Scientist: This site on the Bifidobacterium CRISPR-associated protein CasB mixes acids, amides and aromatic rings across loops and helices. How does a nanobody cover such a polar surface while replacing the hydrogen bonds it makes with water?

The target sequence is: MANSYLAWARPRFARLQDGYLNGTYTRADLANLRNSFKKPCGSDPKASKWSLNGMDYRGYAKPTRMEQASWYAFGLYAYHQQGNQYKPMYKEGERFNKALRILADTGEDVDELYRKLLNTHNMQEAAPFCLRIIRLLNEHDIPLDHALLALDLARLNKPDSANMVRRDWSRLLD

The starting nanobody is: DVQLVESGGGLVQPGGSLRLSCAASESLSRIPKVAWYRQGPGEQRELVAVILISGSIYYADSVKGRFTISRDNAKNMVYLLMSNLRPEDTAVYYCNRNEDLPWGQGTQVTVSS

In silico complex, binder last:
């Protein structure tokens, strides 16, 4: 599941990014992903094209944990890269907790925002706080691996892994 | 909220120089990123240069080597020094913190013989 998602998602983030930085031909796709962030998962075909289509194990009645996480992560990437045609914000291998530490080290007052994120009960509650953090990361040109973030988000909805994710995020990586 | 006001535009000849100013209404030391954009006649707004509070700088390829962005936190100013200007640099120039925030009126730069 995790390895399958990364193998599927990482090339898609790279293609979105390349099309925006090197030819601007994915500009509309990024706008669609941003506009769909607050919409129900799977409800916008222009966003699903990137975040869902071709995934293994698609939900029928409602989205799987991984579908919902991927929906959020592609929207978060689109916000993260917004207005930045000079530096790639998708960077394979860069974990969210490292990005959180780098942001805190800039002197941004993020203590309350981080506490709110860590006190959420699921990925749906966490996603708006992740968006607020992504906007700050955008202001500071701090990149991350949005496919790894999708895996973190999916794990927030799985009881036996959610606390591990929150502990990882709270470490602010040494 | 912080307001950024552009000034210093004008008419210059090709090969000339001009310095644009971006004045912040509050402490620039709390503003992580300031960028210059420009919009030519009938064109979309495009990024020109970026300066972060960390000192990191980016230039668009079209202006690299000709333009210099700088920030003076003590004066709450960001500057764009434009050298070796070309007719294609003719545009309204804007400074902003974030493209989602309201744009100012900008400052017109016209490069013409």
């Amino acid at each position: 599941m995790a390895n399958s998602y990364l193998a599927w998602a990482r090339p898609r983030f790279a293609r979105l990014q390349d099309g925006y930085l090197n030819g601007t031909y994915t500009r509309a796709d990024l706008a669609n992903l941003r506009n769909s962030f607050k919409k129900p998962c799977g409800s916008d075909p222009k966003a699903s094209k990137w975040s869902l289509n071709g995934m293994d194990y698609r939900g029928y009645a409602k989205p799987t944990r991984m579908e919902q996480a991927s929906w959020y992560a592609f929207g978060l990437y689109a916000y993260h890269q917004q207005g930045n045609q000079y530096k790639p914000m998708y960077k394979e291998g860069e974990r969210f907790n490292k990005a959180l530490r780098i942001l805190a080290d800039t002197g941004e007052d993020v203590d309350e925002l981080y506490r709110k994120l860590l006190n959420t009960h699921n990925m749906q509650e966490a996603a708006p706080f992740c968006l607020r953090i992504i906007r700050l990361l955008n202001e500071h040109d701090i990149p991350l691996d949005h496919a790894l973030l999708a895996l973190d988000l999916a794990r927030l909805n799985k009881p036996d892994s959610a606390n591990m994710v929150r502990r990882d995020w709270s470490r602010l990586l040494d | 909220d912080v307001q950024l006001v552009e000034s210093g535009g004008g008419l210059v000849q090709p090969g000339g120089s001009l310095r644009l100013s971006c004045a912040a209404s509050e402490s620039l030391s709390r503003i992580p990123k300031v960028a210059w954009y420009r919009q030519g006649p009938g064109e979309q707004r495009e990024l020109v240069a970026v300066i972060l509070i960390s000192g990191s700088i980016y230039y668009a390829d079209s202006v690299k080597g000709r333009f210099t962005i700088s920030r003076d936190n003590a004066k709450n100013m960001v500057y764009l020094l434009m050298s070796n200007l070309r007719p294609e640099d003719t545009a309204v120039y804007y400074c902003n913190r974030n493209e989602d925030l309201p744009w100012g009126q900008g400052t017109q730069v016209t490069v013409s013989s």

Colleague: All structures and binding changes here are computed predictions, unconfirmed by measurement. Numbering runs sequentially along each chain, without an antibody scheme. Initially, binder L47, V50 and Y58 lie against target Y86, binder P32, K33 and L52 meet the target stretch from N138 to D141, and CDR3 reaches target Q82, G83 and R135. The best design so far serves as the template.

Scientist: In CDR2, L52 rests on target H140 and D141, and Y58 on target Y86. Do L52Y and Y58H weaken predicted binding?

Colleague: Yes, greatly. No reliable pose emerges. Tyrosine may be too bulky at position 52, though this pair alone cannot separate the mutations.

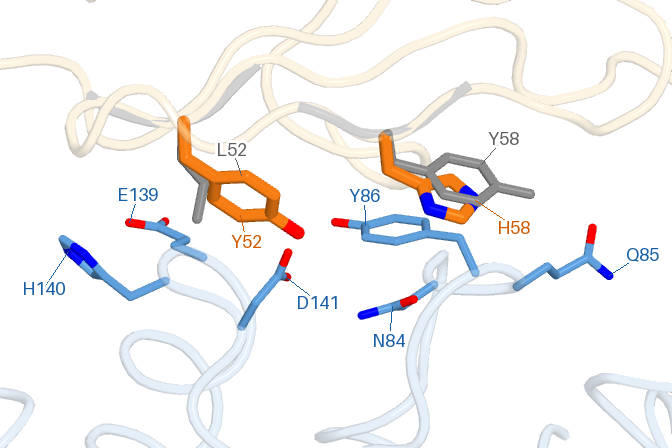
L52Y and Y58H are overlaid on the earlier pose near target Y86, H140 and D141, with old side chains gray, new ones orange and target residues blue. Dashes in these pictures mark polar contacts in a single prediction; the text counts only contacts that most of the models share.

Scientist: CDR3's E99 touches target Q82 and hydrogen-bonds to the G83 backbone. Could E99Q, with Y58K beside target Y86, boost predicted affinity?

Colleague: No, binding is expected to fall sharply, and the placement is uncertain. Losing the aromatic ring, the negative charge or both could be responsible.

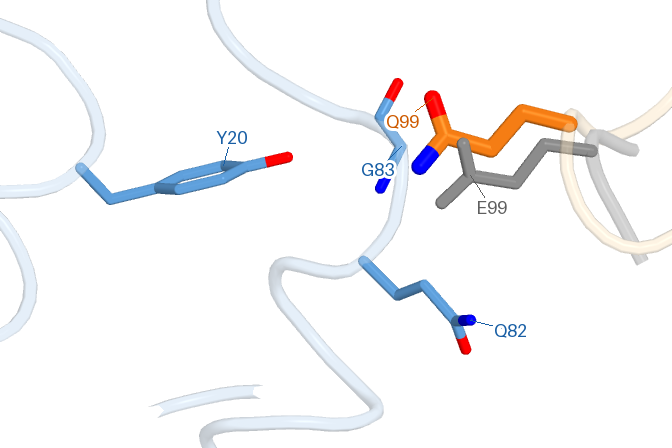
E99Q is overlaid on the earlier pose near target Y20, Q82 and G83.

Scientist: CDR1's P32 sits against target E139 and H140. Following P32S and E99Q, how does the candidate compare with the template?

Colleague: It is predicted to bind far worse, without a dependable pose. Serine may loosen a loop that proline restrains, but E99Q appears in both this setback and the previous one.

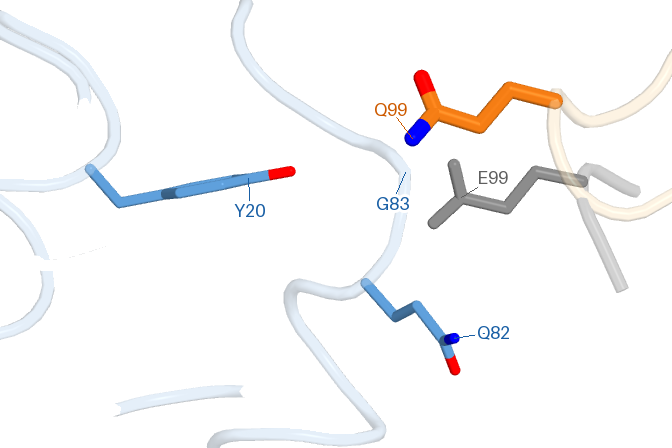
E99Q is shown with target Y20, Q82 and G83.

Scientist: Binder D100 hydrogen-bonds to target Q82 and forms a salt bridge with R135. Does D100E, with L52E beside target H140 and D141, weaken modelled binding?

Colleague: Yes, it does. The new contacts are unresolved, but an acid at 52 could repel target D141, and the longer acid at 100 may fit its partners poorly.

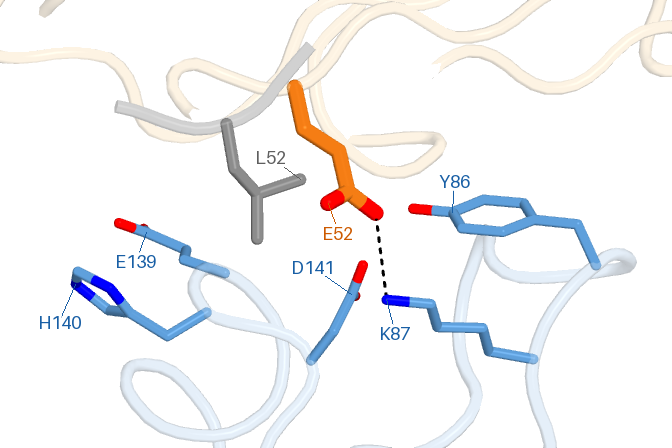
L52E is shown with target Y86, E139, H140 and D141.

Scientist: Could P32S, next to target E139 and H140, and E99F, next to target Q82 and G83, boost predicted binding?

Colleague: No, they likely reduce it, and the model settles on no clear arrangement. Phenylalanine's side chain cannot hydrogen-bond, which may compound the loss of proline's rigidity.

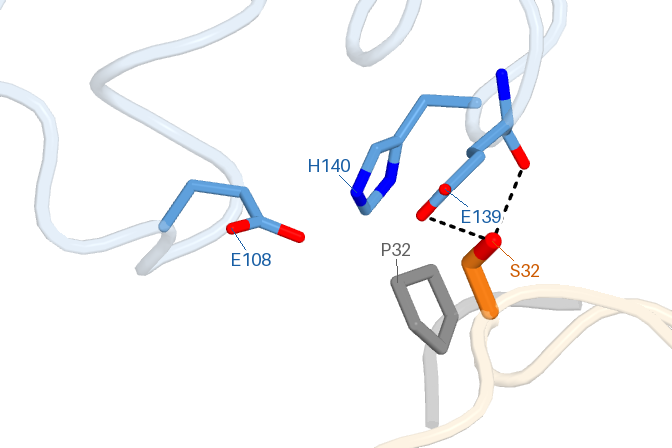
P32S is shown with target E108, E139 and H140.

Scientist: P32T and Y58T replace the rings facing target E139, H140 and Y86. How does that candidate compare?

Colleague: Its computed binding is far worse, so the starting design remains the template. There is no trustworthy pose, but threonine plausibly supplies neither proline's shape nor tyrosine's broad face.

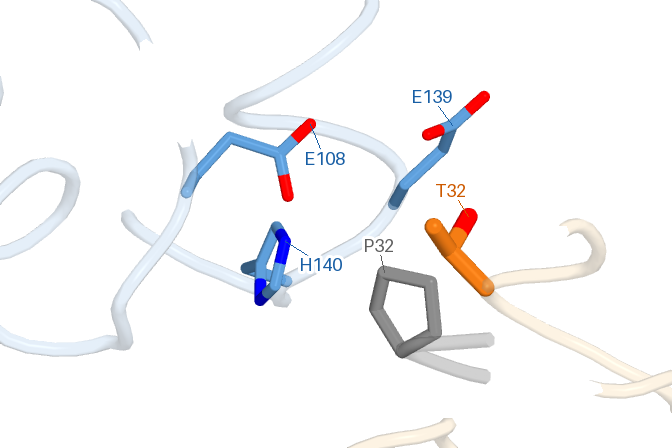
P32T is shown with target E108, E139 and H140.

Scientist: Do L52I, at the contact with target H140 and D141, and Y58H, at target Y86, weaken predicted binding?

Colleague: No, they strengthen it, and both enter the template. H58 keeps a ring against target Y86, while I52 only grazes Y86 and E139 through D141, so the contacts don't explain the gain. Still, the L52Y candidate also carries H58, so isoleucine is clearly favored over tyrosine here, perhaps because space is limited.

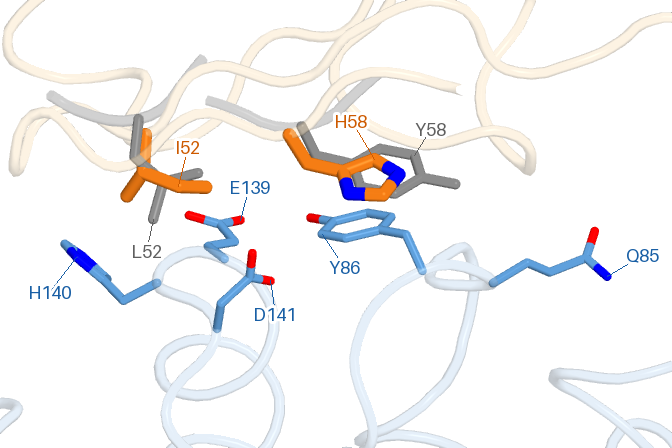
L52I and Y58H are shown with target Y86, E139, H140 and D141.

Scientist: In this template, K33 forms a salt bridge with target D141, touches E139, and hydrogen-bonds to Y86 and the N138 backbone. Binder D100 leans on and hydrogen-bonds to target Q82. Could K33G and D100Y boost predicted affinity?

Colleague: No, a large drop is expected, with no reliable placement. Glycine removes the side chain linking two target segments, a likely cost, although the bulk of Y100 may contribute.

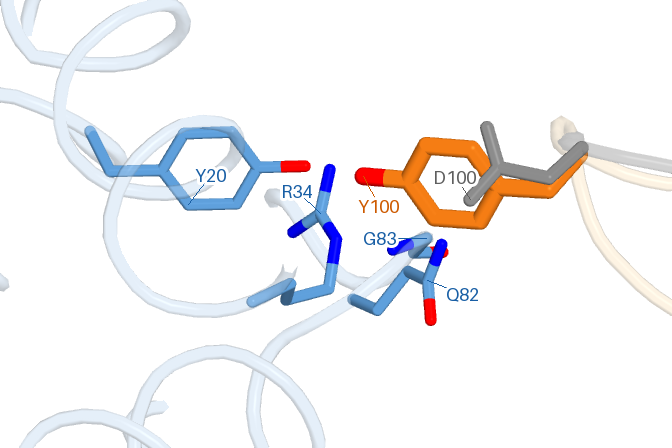
D100Y is overlaid on the earlier pose near target Y20, R34, Q82 and G83.

Scientist: Binder P32 still meets target E139 and H140, and H58 meets target Y86. How does the candidate with P32G and H58P compare?

Colleague: It binds far worse in the prediction, and its contacts cannot be assigned. Glycine frees the backbone while proline constrains it, so either mutation could distort the binding surface.

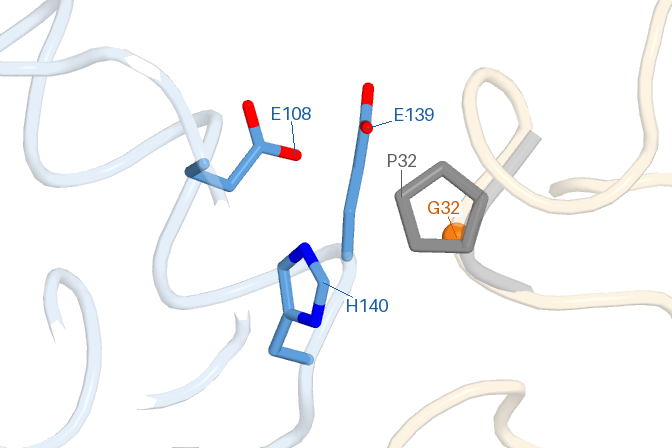
P32G is shown with target E108, E139 and H140.

Scientist: K33Y replaces the lysine paired with target D141, and I52W replaces a light contact beside it. Do they weaken modelled binding?

Colleague: Yes, severely, leaving no convincing pose. Two large aromatics may crowd this patch, and neither offers a positive charge to the target's acids.

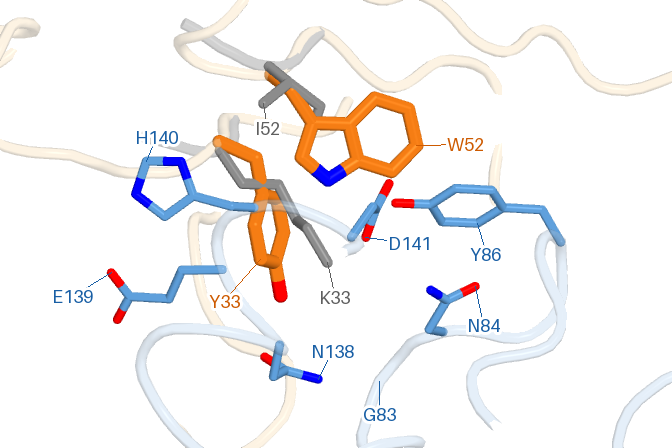
K33Y and I52W are overlaid on the earlier pose near target Y86 and N138 through D141.

Scientist: In CDR3, N98 just brushes target Q82 and N138. Binder E99 now touches target G83, hydrogen-bonds to Y20 and forms a salt bridge with R27. Could N98W and E99N boost predicted binding?

Colleague: Yes, they likely do, and both are carried forward. W98 spreads over target G83, N84 and Y86 and hydrogen-bonds to N138. N99 hydrogen-bonds to target N138 and the Q82 backbone. The indole's broad surface and these polar links seem to outweigh the loss of E99's contacts and of binder D100's hold on Q82. Neither mutation can take sole credit.

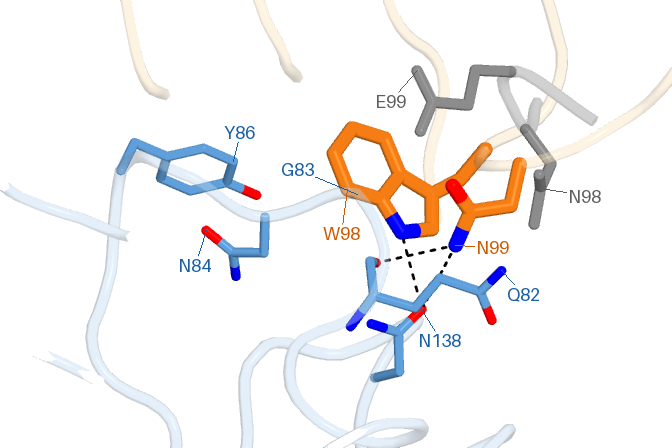
N98W and E99N are shown near target Q82, G83, N84, Y86 and N138, with the old binder overlaid on the new pose.

Scientist: In CDR2, I53 scarcely reaches target H140, and S54 has no lasting target contact. Following I53R and S54E, how does the candidate compare?

Colleague: It is predicted to bind better and becomes the template. R53 forms a salt bridge with target E108, while E54 lies against target T106 and H140, hydrogen-bonding to the latter. Together, these longer, charged side chains probably extend the interface to partners previously out of easy reach.

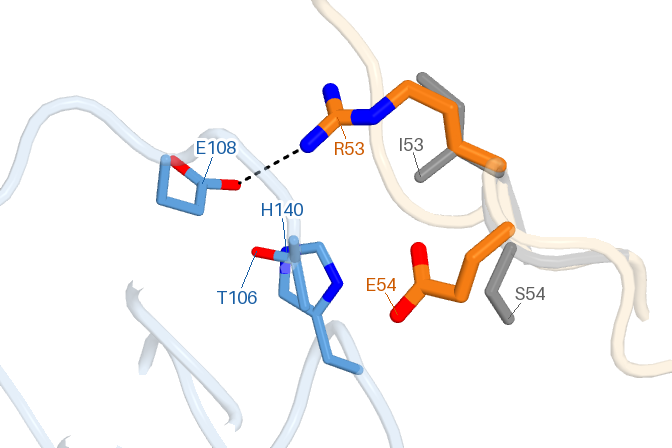
I53R and S54E are shown with target T106, E108 and H140.

Scientist: Binder I52 now rests against target H140 and D141, beside R53's bridge to target E108. Do I52T and R53M weaken predicted binding?

Colleague: Yes, by a wide margin, and the pose becomes uncertain. Methionine is long but cannot form a salt bridge, while threonine keeps isoleucine's branching with less nonpolar surface. Either loss could matter.

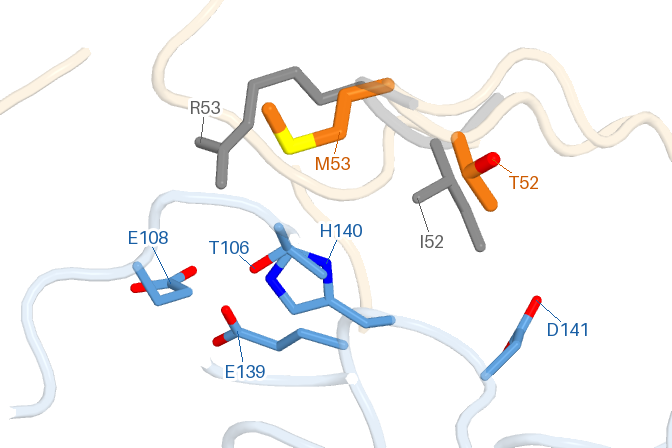
I52T and R53M are shown with target E108, H140 and D141.

Scientist: Could P32V, against target E139 and H140, and N99Q, at the hydrogen bonds to target Q82 and N138, boost computed affinity?

Colleague: No, it likely falls steeply. Yet V32 keeps the same partners, and Q99 retains both hydrogen bonds and adds packing against Q82. The losses appear in CDR2, where I52 and E54 stop packing against target H140 and R53 loses its bridge to E108. The mutations may shift how the whole nanobody sits.

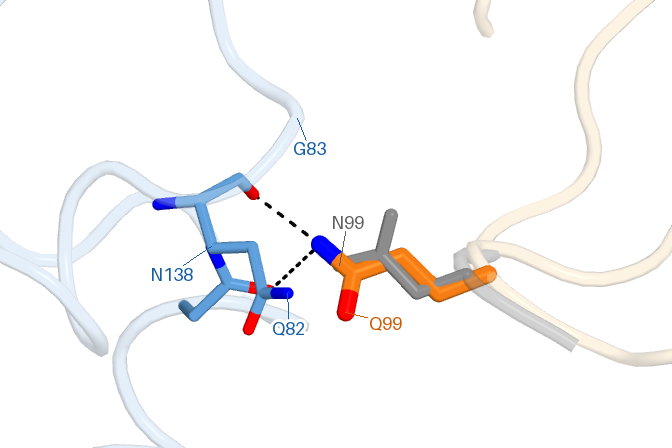
N99Q is shown with target Q82, G83 and N138.

Scientist: H58F changes the ring against target Y86, and N99E replaces the amide bonded to target Q82 and N138. How does this candidate compare with the template?

Colleague: Its predicted binding is far worse. F58 still meets Y86, and binder D100 regains its hydrogen bond to Q82, but E99 only touches target G83. The same CDR2 contacts disappear again. Both candidates lengthen residue 99, suggesting that the shorter asparagine suits this template, though neither isolates that mutation.

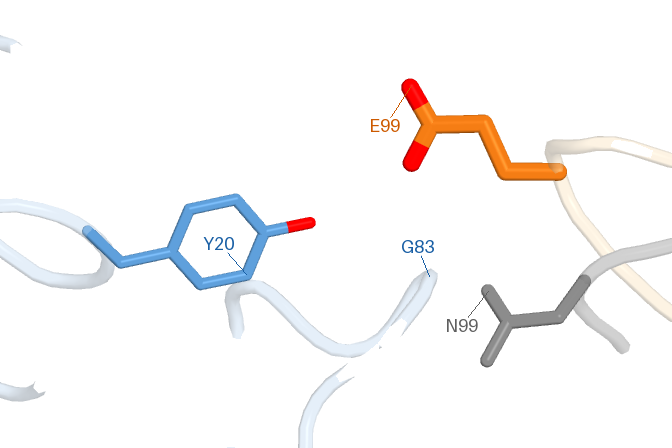
N99E is shown near target Y20 and G83, with the old binder overlaid on the new pose.

Scientist: Do I52A, at target H140 and D141, and H58S, at target Y86, weaken modelled binding?

Colleague: Yes, greatly. No dependable pose shows why, but both side chains may be too short to maintain the packing.

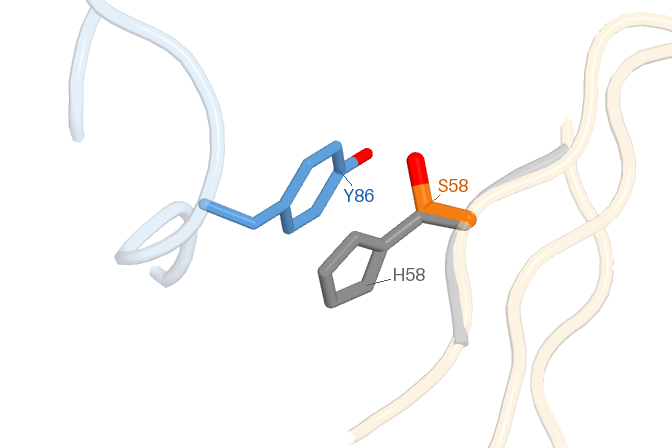
H58S is overlaid on the earlier pose beside target Y86.

Scientist: Which design comes out best overall?

Colleague: The one carrying L52I, I53R, S54E, Y58H, N98W and E99N. It is predicted to bind far better than the start, with a confidently modelled interface.

Its sequence is: DVQLVESGGGLVQPGGSLRLSCAASESLSRIPKVAWYRQGPGEQRELVAVIIREGSIHYADSVKGRFTISRDNAKNMVYLLMSNLRPEDTAVYYCNRWNDLPWGQGTQVTVSS

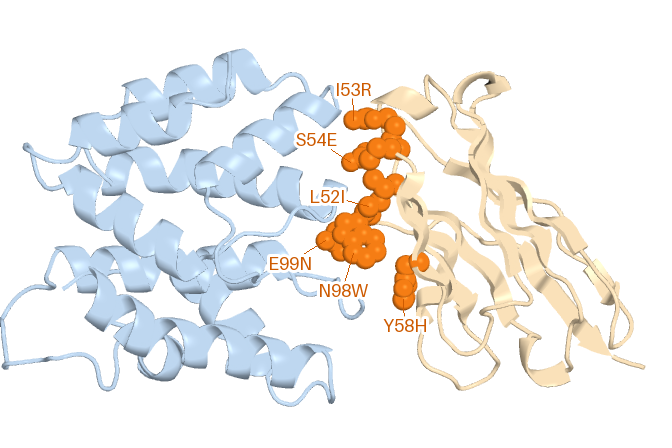
The final complex shows the target in pale blue and the binder in pale orange, with side chains that differ from the start as orange spheres.

Scientist: What does this target want from a binder, then?

Colleague: The predictions favor surrounding target Y86 with nonpolar L47 and V50 and the rings of H58 and W98. In CDR3, they favor tryptophan at 98 together with a short amide at 99, both hydrogen-bonding to target N138. Along target E139 to D141, they favor proline at 32 and a medium-sized aliphatic residue at 52. Charged side chains have specific partners: binder K33 with target D141, R53 with target E108, and E54 with target H140.

Because the mutations come in pairs, the cautions are inferences. The predictions argue against bulky, acidic or small residues at 52, replacing P32, removing the positive charges at 33 and 53, giving up the aromatic ring at 58, or lengthening N99. They also favor checking the whole interface, since conservative mutations can keep their own contacts while another loop loses its grip.